# Mutating a nanobody against a RusA family endodeoxyribonuclease

The target was a RusA family crossover junction endodeoxyribonuclease from Erysipelotrichaceae.

Target sequence: MIPPTTTAQQKKVNFKTKTIYTNSSAVDARNKYRAHLAAHVPNKPIDGPITLSIIWGFPAGKHKNGEPCTNKPDLDNANKMLQDVMQELGFFKDDKNIVQLNLCKIWTWHPGVMIEIKKVGEE

Starting nanobody, numbered sequentially along the chain: EVQLVESGGGLVQPGGSLRLSCAASGRTSSIFAMAWFRQAPGQEREFVAGILWDAGYTLYADSVRGRFTNSRDNSKNTLYLQMNSLRAEDTAVYYCAASTSGIVLFNSGTSNYDYWGQGTLVTVSS

Computed backbone of the complex, before any changes:
Amino acid sequence: MIPPTTTAQQKKVNFKTKTIYTNSSAVDARNKYRAHLAAHVPNKPIDGPITLSIIWGFPAGKHKNGEPCTNKPDLDNANKMLQDVMQELGFFKDDKNIVQLNLCKIWTWHPGVMIEIKKVGEE
Amino acid sequence: EVQLVESGGGLVQPGGSLRLSCAASGRTSSIFAMAWFRQAPGQEREFVAGILWDAGYTLYADSVRGRFTNSRDNSKNTLYLQMNSLRAEDTAVYYCAASTSGIVLFNSGTSNYDYWGQGTLVTVSS
Repeated sequence: MIPPTTTAQQKKVNFKTKTIYTNSSAVDARNKYRAHLAAHVPNKPIDGPITLSIIWGFPAGKHKNGEPCTNKPDLDNANKMLQDVMQELGFFKDDKNIVQLNLCKIWTWHPGVMIEIKKVGEE
Repeated sequence: EVQLVESGGGLVQPGGSLRLSCAASGRTSSIFAMAWFRQAPGQEREFVAGILWDAGYTLYADSVRGRFTNSRDNSKNTLYLQMNSLRAEDTAVYYCAASTSGIVLFNSGTSNYDYWGQGTLVTVSS
């Protein structure tokens, strides 16, 4: 899948009508994550301290495969959306238990998201 | 469809080395990630090592970190597992797995992988 570039912080304001609109592309981005993750939800949420590692692979276009991606979205914003969806679906009990967070984004010929959840203290 | 065939298993003494191969064929351009799993008698399959196919990013189970090396040869569509300093507890059937999904969770179980090889037996015994 091509990872979404929209983040949860994108809201729009129509200054003429003074109304606030939720960005529909943010709703679409969350739904895309839900659709791809739903089949992988564990029977029980992981409880206790975890390390979470995520790599976003965006379509390289003219960029070299594996080259660091410096385009939007910002890693912290992209992670907030994906991590919220993962908790919502039941991958882990509580996001406070994430004691180490490793994030990376790259240009790639096969766009997608690679995720590792590891329970801390497993030898 | 993707087909996976493992080879390189055998009998080895403790402290020895083996190199496993996993040859991929079919629609190999659809492979997003590959992994090695192992299953000892009476146990569930456990994750050993994984690789993000294009970028070459690799992950290892704690039990094998520093002893096993995952690598790939794109020209042959082949994944390798170099296993050094082998121990009796490494005795298992080793399986190669591939994911064509755009999301993969390497170590959260076998349901993340669409295609599997038939396995190759590694026995570590004195």

All structures were modeled, and all binding outcomes were predicted from them rather than measured.

## 1. Mutant S29D

S29, in the binder's CDR1, hydrogen-bonded through its backbone to target H110. What S29D produced was essentially unaltered predicted binding, so the starting sequence remained the working design. D29 kept the bond, as one might expect for a main-chain contact.

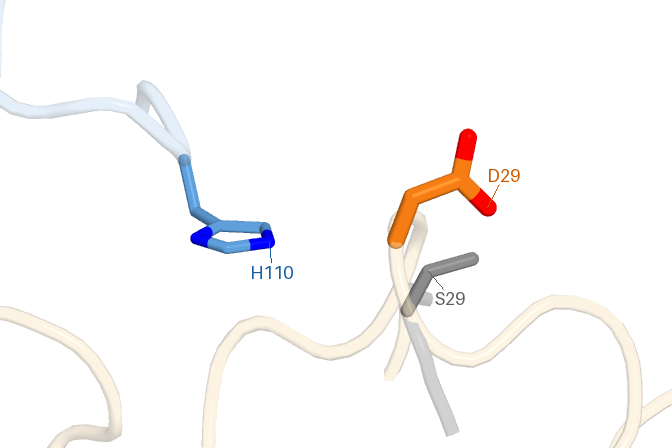
S29D beside target H110, with the old side chain gray, the new one orange and target residues blue. In every panel, a dashed line is a polar contact in that particular model; the text follows the consensus of the predictions, so the two can differ.

## 2. Mutant D54S/N107G

Binder D54, in CDR2, hydrogen-bonded to target N65, T108 and H110, while N107, in CDR3, bonded to the backbone of target I117. With D54S/N107G in place, the target was predicted to be engaged far less well than by the working design. No reliable pose emerged. Both mutations shortened polar side chains and probably cost hydrogen bonds, but their effects could not be separated.

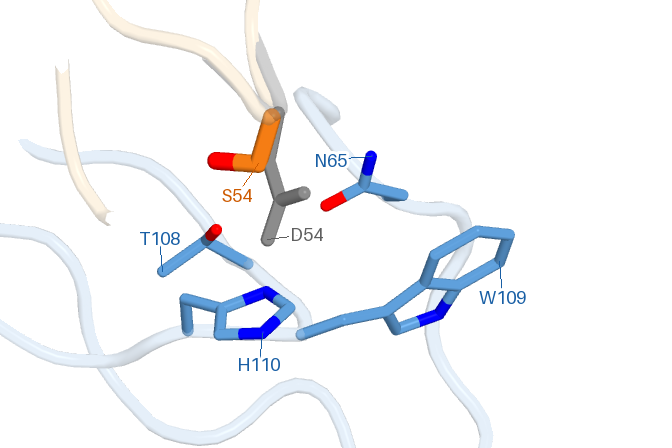
D54S, overlaid on the earlier pose, with target N65, T108, W109 and H110.

## 3. Mutant F32I

The CDR1 residue F32 lay against target H110, G112 and V113. When F32I was applied, predicted binding fell sharply, and the binder could not be placed with confidence. Isoleucine is also hydrophobic, but its branch next to the backbone may have fitted this spot poorly.

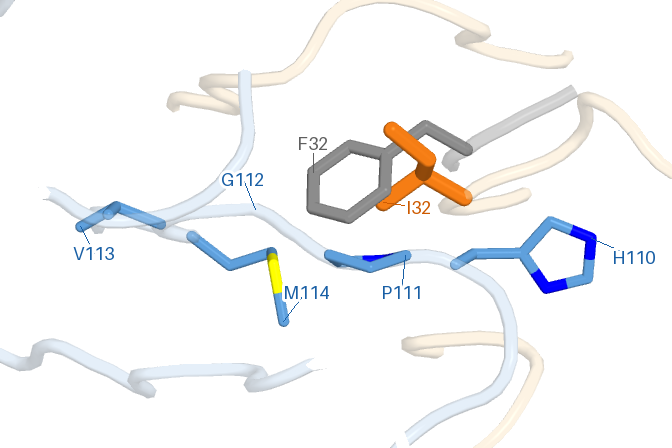
F32I with target residues H110 through M114.

## 4. Mutant F106L/N107R

In CDR3, F106 rested on target M114 and made a backbone-to-backbone hydrogen bond with I115, while N107 bonded to the target's I117 backbone. The F106L/N107R mutant gave a gain in predicted affinity and became the working design.

L106 preserved both contacts. R107 gave up the I117 bond, but lay along target E116 and K118 and formed a salt bridge with E116. That ion pair plausibly outweighed the nearby positive charge of K118, although leucine may also have contributed.

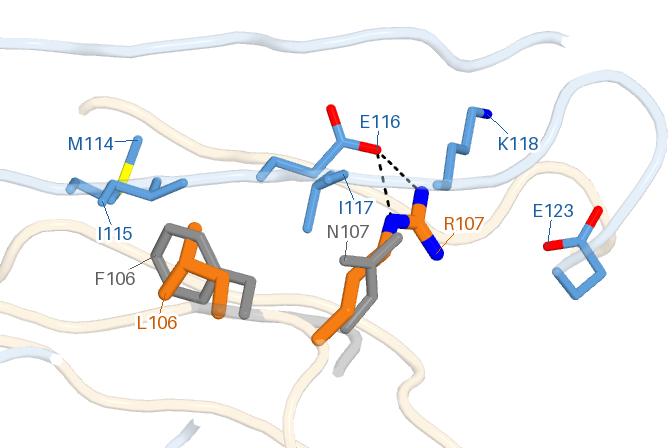
F106L/N107R with target M114 through K118 and E123.

## 5. Mutant I103A

Binder I103, in CDR3, sat between H36 and L37 on a target helix and V113 and I115 on a strand. Grafting I103A onto the working design greatly loosened its predicted grip. The model gave no dependable pose, probably because a methyl group could not fill this largely hydrophobic space.

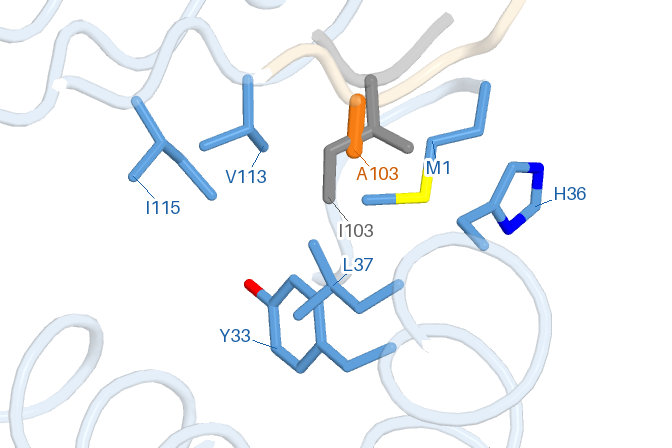
I103A among target M1, Y33, H36, L37, V113 and I115.

## 6. Mutant D54L

Binder D54 now lay against target W109 and H110, hydrogen-bonding to H110 and, through its own backbone, to N65. D54L weakened predicted affinity severely and left the pose uncertain. Leucine resembles aspartate in shape but has no side-chain hydrogen-bond acceptors, which suggested that this target loop needed a polar partner.

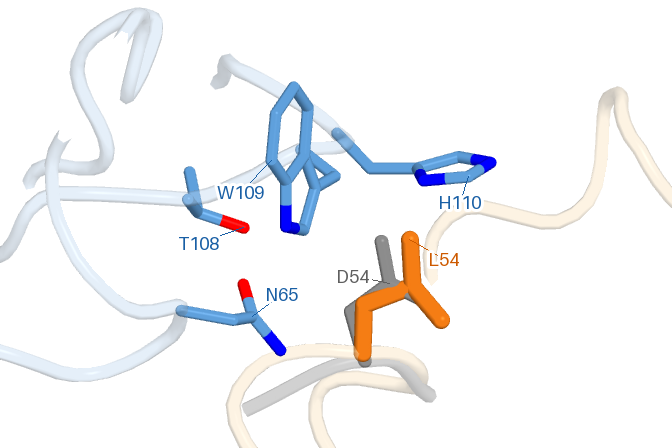
D54L with target N65, T108, W109 and H110.

## 7. Mutant L52Y

L52, in CDR2, touched I55 and M114 on the target's strands. What L52Y produced was tighter predicted binding, and it was carried forward.

Tyrosine kept both contacts, extended to target G57 and T108, and hydrogen-bonded to the backbone at H110 and G112. The likely advantage was a ring that covered more surface, with a hydroxyl to meet exposed main chain. Nearby, binder Y57 gained a bond to the target's G66 backbone, L59 traded target E116 for M114, and D62 lost contact with target E123.

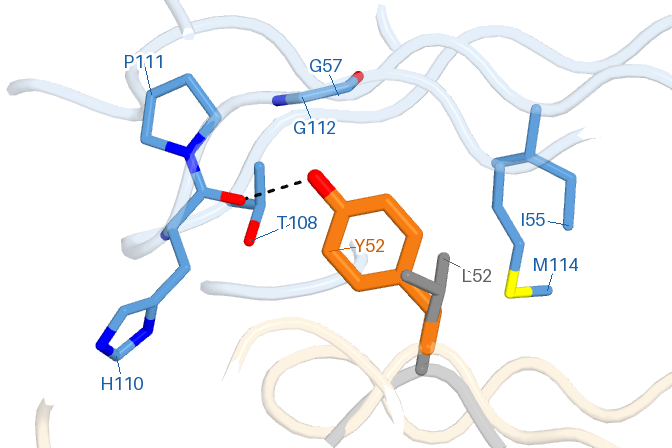
L52Y with target I55, G57, T108, H110, G112 and M114.

## 8. Mutant G109P

Binder G109, in CDR3, had no persistent contact with the target. With G109P in place, the target was predicted to be engaged better, and this became the working design. Proline made no lasting contact in this model either, but binder S111 gained a backbone hydrogen bond to target H40. The benefit was presumably indirect, perhaps from stiffening the loop in a suitable conformation.

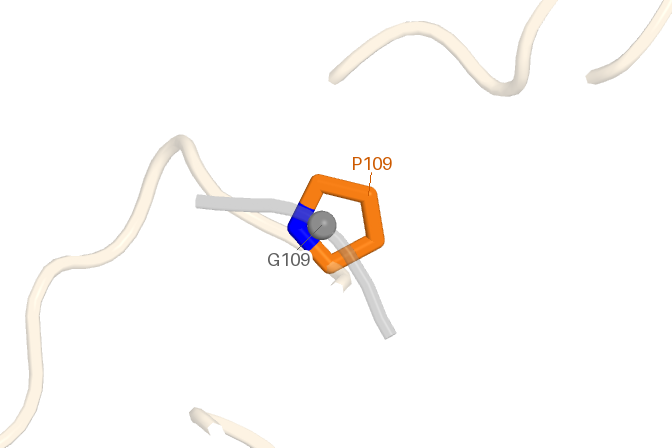
G109P, with no target residue near enough to be drawn.

## 9. Mutant S29G/I31Y/R107W

In CDR1, S29 only grazed target H110, while I31 bonded to it through the backbone. Binder R107 had its salt bridge to target E116, contact with K118 and a bond to the E123 backbone. When S29G/I31Y/R107W was applied, predicted binding dropped steeply, with no convincing pose. Tryptophan could not replace the ion pair, but the CDR1 mutations could equally have been responsible.

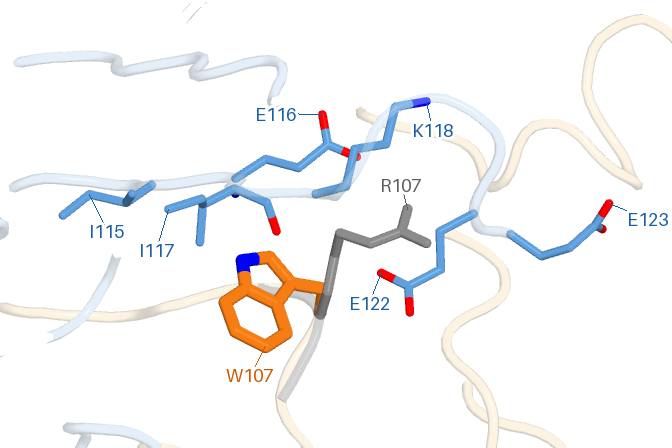
R107W, overlaid on the earlier pose, with target E116, K118, E122 and E123.

## 10. Mutant F32Y

Binder F32 now contacted target H110, G112, V113 and M114. The F32Y mutant showed a large loss of predicted affinity and no trustworthy pose. With only a hydroxyl added, the simplest inference was that the site lacked room, or a bonding partner, at the ring's tip.

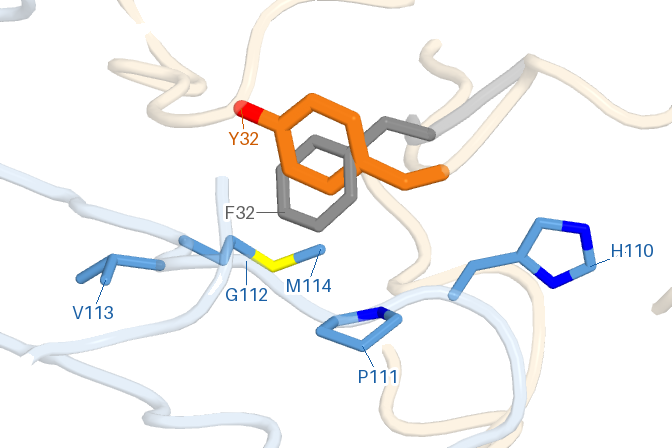
F32Y with target residues H110 through M114.

## 11. Mutant F32L/S108T/Y113F

Binder F32 covered those same four target residues, whereas S108 and Y113, in CDR3, made no consistent contact. Grafting F32L/S108T/Y113F onto the working design improved its predicted grip, and all three mutations were kept.

L32 touched only target H110 and G112, and binder T108 and F113 still had no regular partners. Elsewhere, binder I103 reached target Y33, T110 reached P42, and S63 reached E123. Binder R107 no longer sat close to the charge of target K118, while I31 lost its H110 bond and V104 its M114 contact. No single mutation could be credited. Leucine was at least tolerated at 32, perhaps because it avoided both isoleucine's early branch and tyrosine's polar tip.

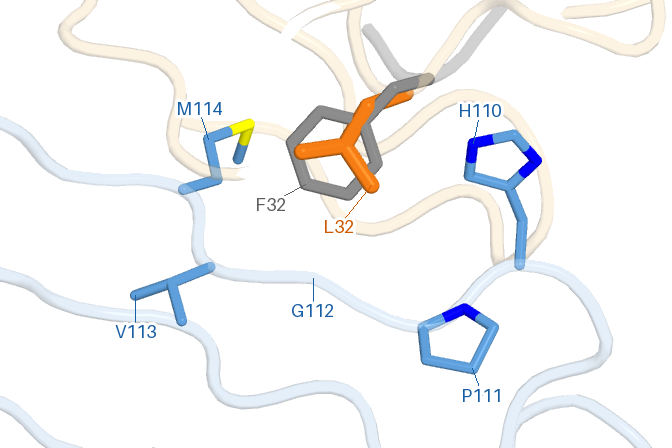
F32L with target residues H110 through M114.

## 12. Mutant G102I

G102, in CDR3, paired its backbone with that of target V113. G102I weakened predicted affinity substantially. The pose shifted and the V113 bond disappeared, as did contacts from binder L32, D54 and S63 to target H110, W109 and E123, respectively. A bulky side chain probably could not fit where the two backbones met.

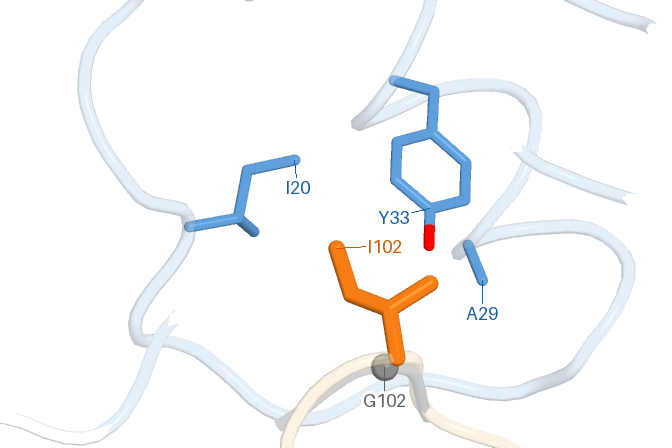
G102I, with the earlier binder overlaid on the new pose, and target I20, A29 and Y33.

## 13. Mutant L32A/L105Y

Binder L32 touched target H110 and G112, while L105, in CDR3, nestled among target L37, H40, F91 and I115. What L32A/L105Y produced was far weaker predicted binding, without a well-defined pose. Alanine may have left a gap, tyrosine may have overfilled a mostly nonpolar pocket, or both.

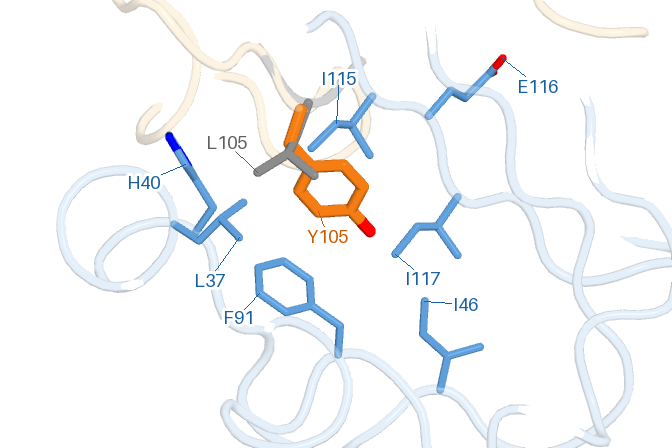
L105Y among target L37, H40, I46, F91 and I115.

## 14. Mutant G102S/V104I

Binder G102 and V104 both made backbone pairings, G102 with target V113 and V104 with V113 and I115. With G102S/V104I in place, the target was predicted to be engaged much less well.

Yet the pairings survived, and S102 added hydrogen bonds to target H36 and the M1 backbone. Binder D54 and N112 also gained contacts, although L59 lost target M114 and I103 lost Y33. These changes did not readily explain so large a drop, and neither mutation could be singled out.

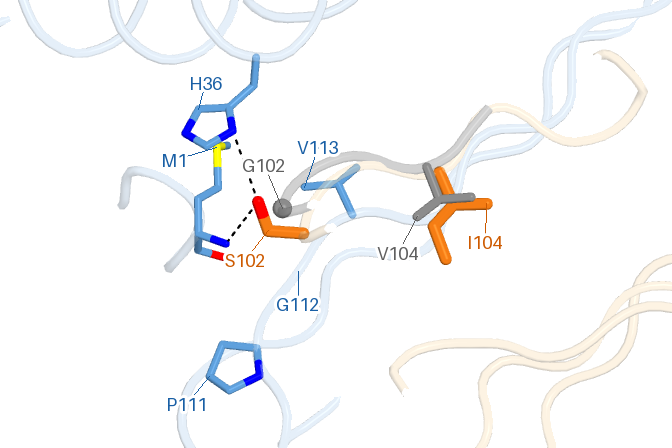
G102S/V104I with target M1, H36, P111, G112 and V113.

## 15. Mutant S29P/D54L

Binder S29 made its backbone bond to target H110, and D54 bonded to target N65, T108 and the backbone of W109 and H110. When S29P/D54L was applied, predicted binding fell a long way and the pose was unresolved. D54L alone had done the same in an earlier design, so little could be inferred about proline.

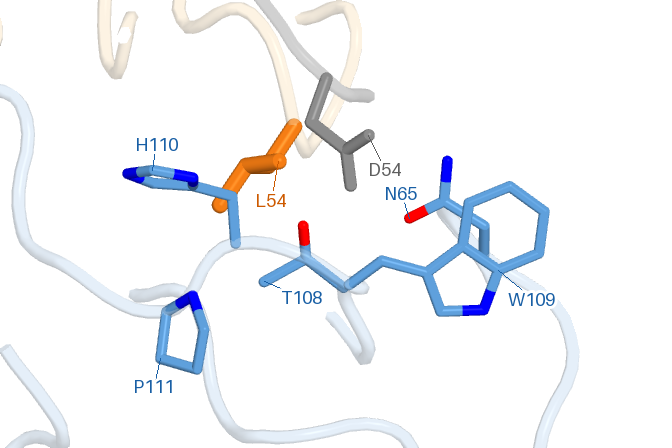
D54L, overlaid on the earlier pose, with target N65 and T108 through P111.

## 16. Mutant Y52G/R107G

Binder Y52 spanned target I55, G57, T108, G112 and M114 and bonded to the H110 and G112 backbone. Binder R107 by now formed salt bridges with both E116 and E122 of the target. The Y52G/R107G mutant suffered a large loss of predicted affinity and had no credible pose. Removing two well-connected side chains was the likely cause, though their shares were unknown.

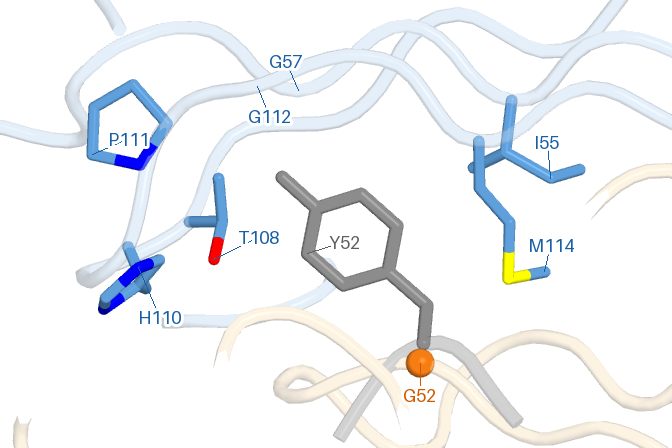
Y52G, overlaid on the earlier pose, with target I55, G57, T108, H110, G112 and M114.

## The final design and what the target wants

The best design was mutant 11, carrying F32L/L52Y/F106L/N107R/S108T/G109P/Y113F. It was predicted to bind far better than the starting nanobody, with a confidently modeled interface.

Final sequence: EVQLVESGGGLVQPGGSLRLSCAASGRTSSILAMAWFRQAPGQEREFVAGIYWDAGYTLYADSVRGRFTNSRDNSKNTLYLQMNSLRAEDTAVYYCAASTSGIVLLRTPTSNFDYWGQGTLVTVSS

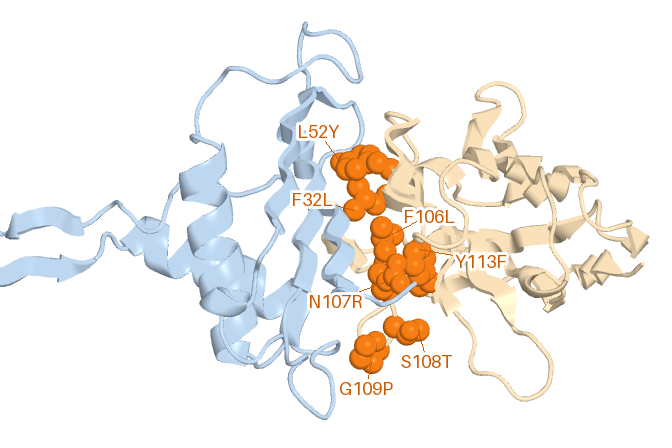
The final complex, with the target pale blue, the binder pale orange and side chains that differ from the start as orange spheres.

The predictions favored a CDR3 that ran along the target's V113–I115 strand, pairing backbones through G102, V104 and L106. Glycine was preferred at binder position 102, with substantial aliphatic side chains at 103 and 105 filling the space between that strand and target L37, H40 and F91. Arginine at 107 suited target E116 and E122, though it was introduced only together with L106. Proline was favored at 109, and lay against target P42 in the final model.

In CDR2, the models favored tyrosine at 52, for both packing and hydrogen bonds to target main chain, and aspartate at 54, facing target T108–H110. In CDR1, position 32 accommodated leucine or phenylalanine, and 29 took serine or aspartate equally well.

The clearest things to avoid, by these predictions, were isoleucine or tyrosine at binder position 32, leucine at 54, a bulky residue at 102 and truncation at 103. Shortening side chains at 32, 52, 54 or 107, tryptophan at 107, tyrosine at 105 and even the modest G102S/V104I were also disfavored, but that evidence came only from combined mutations.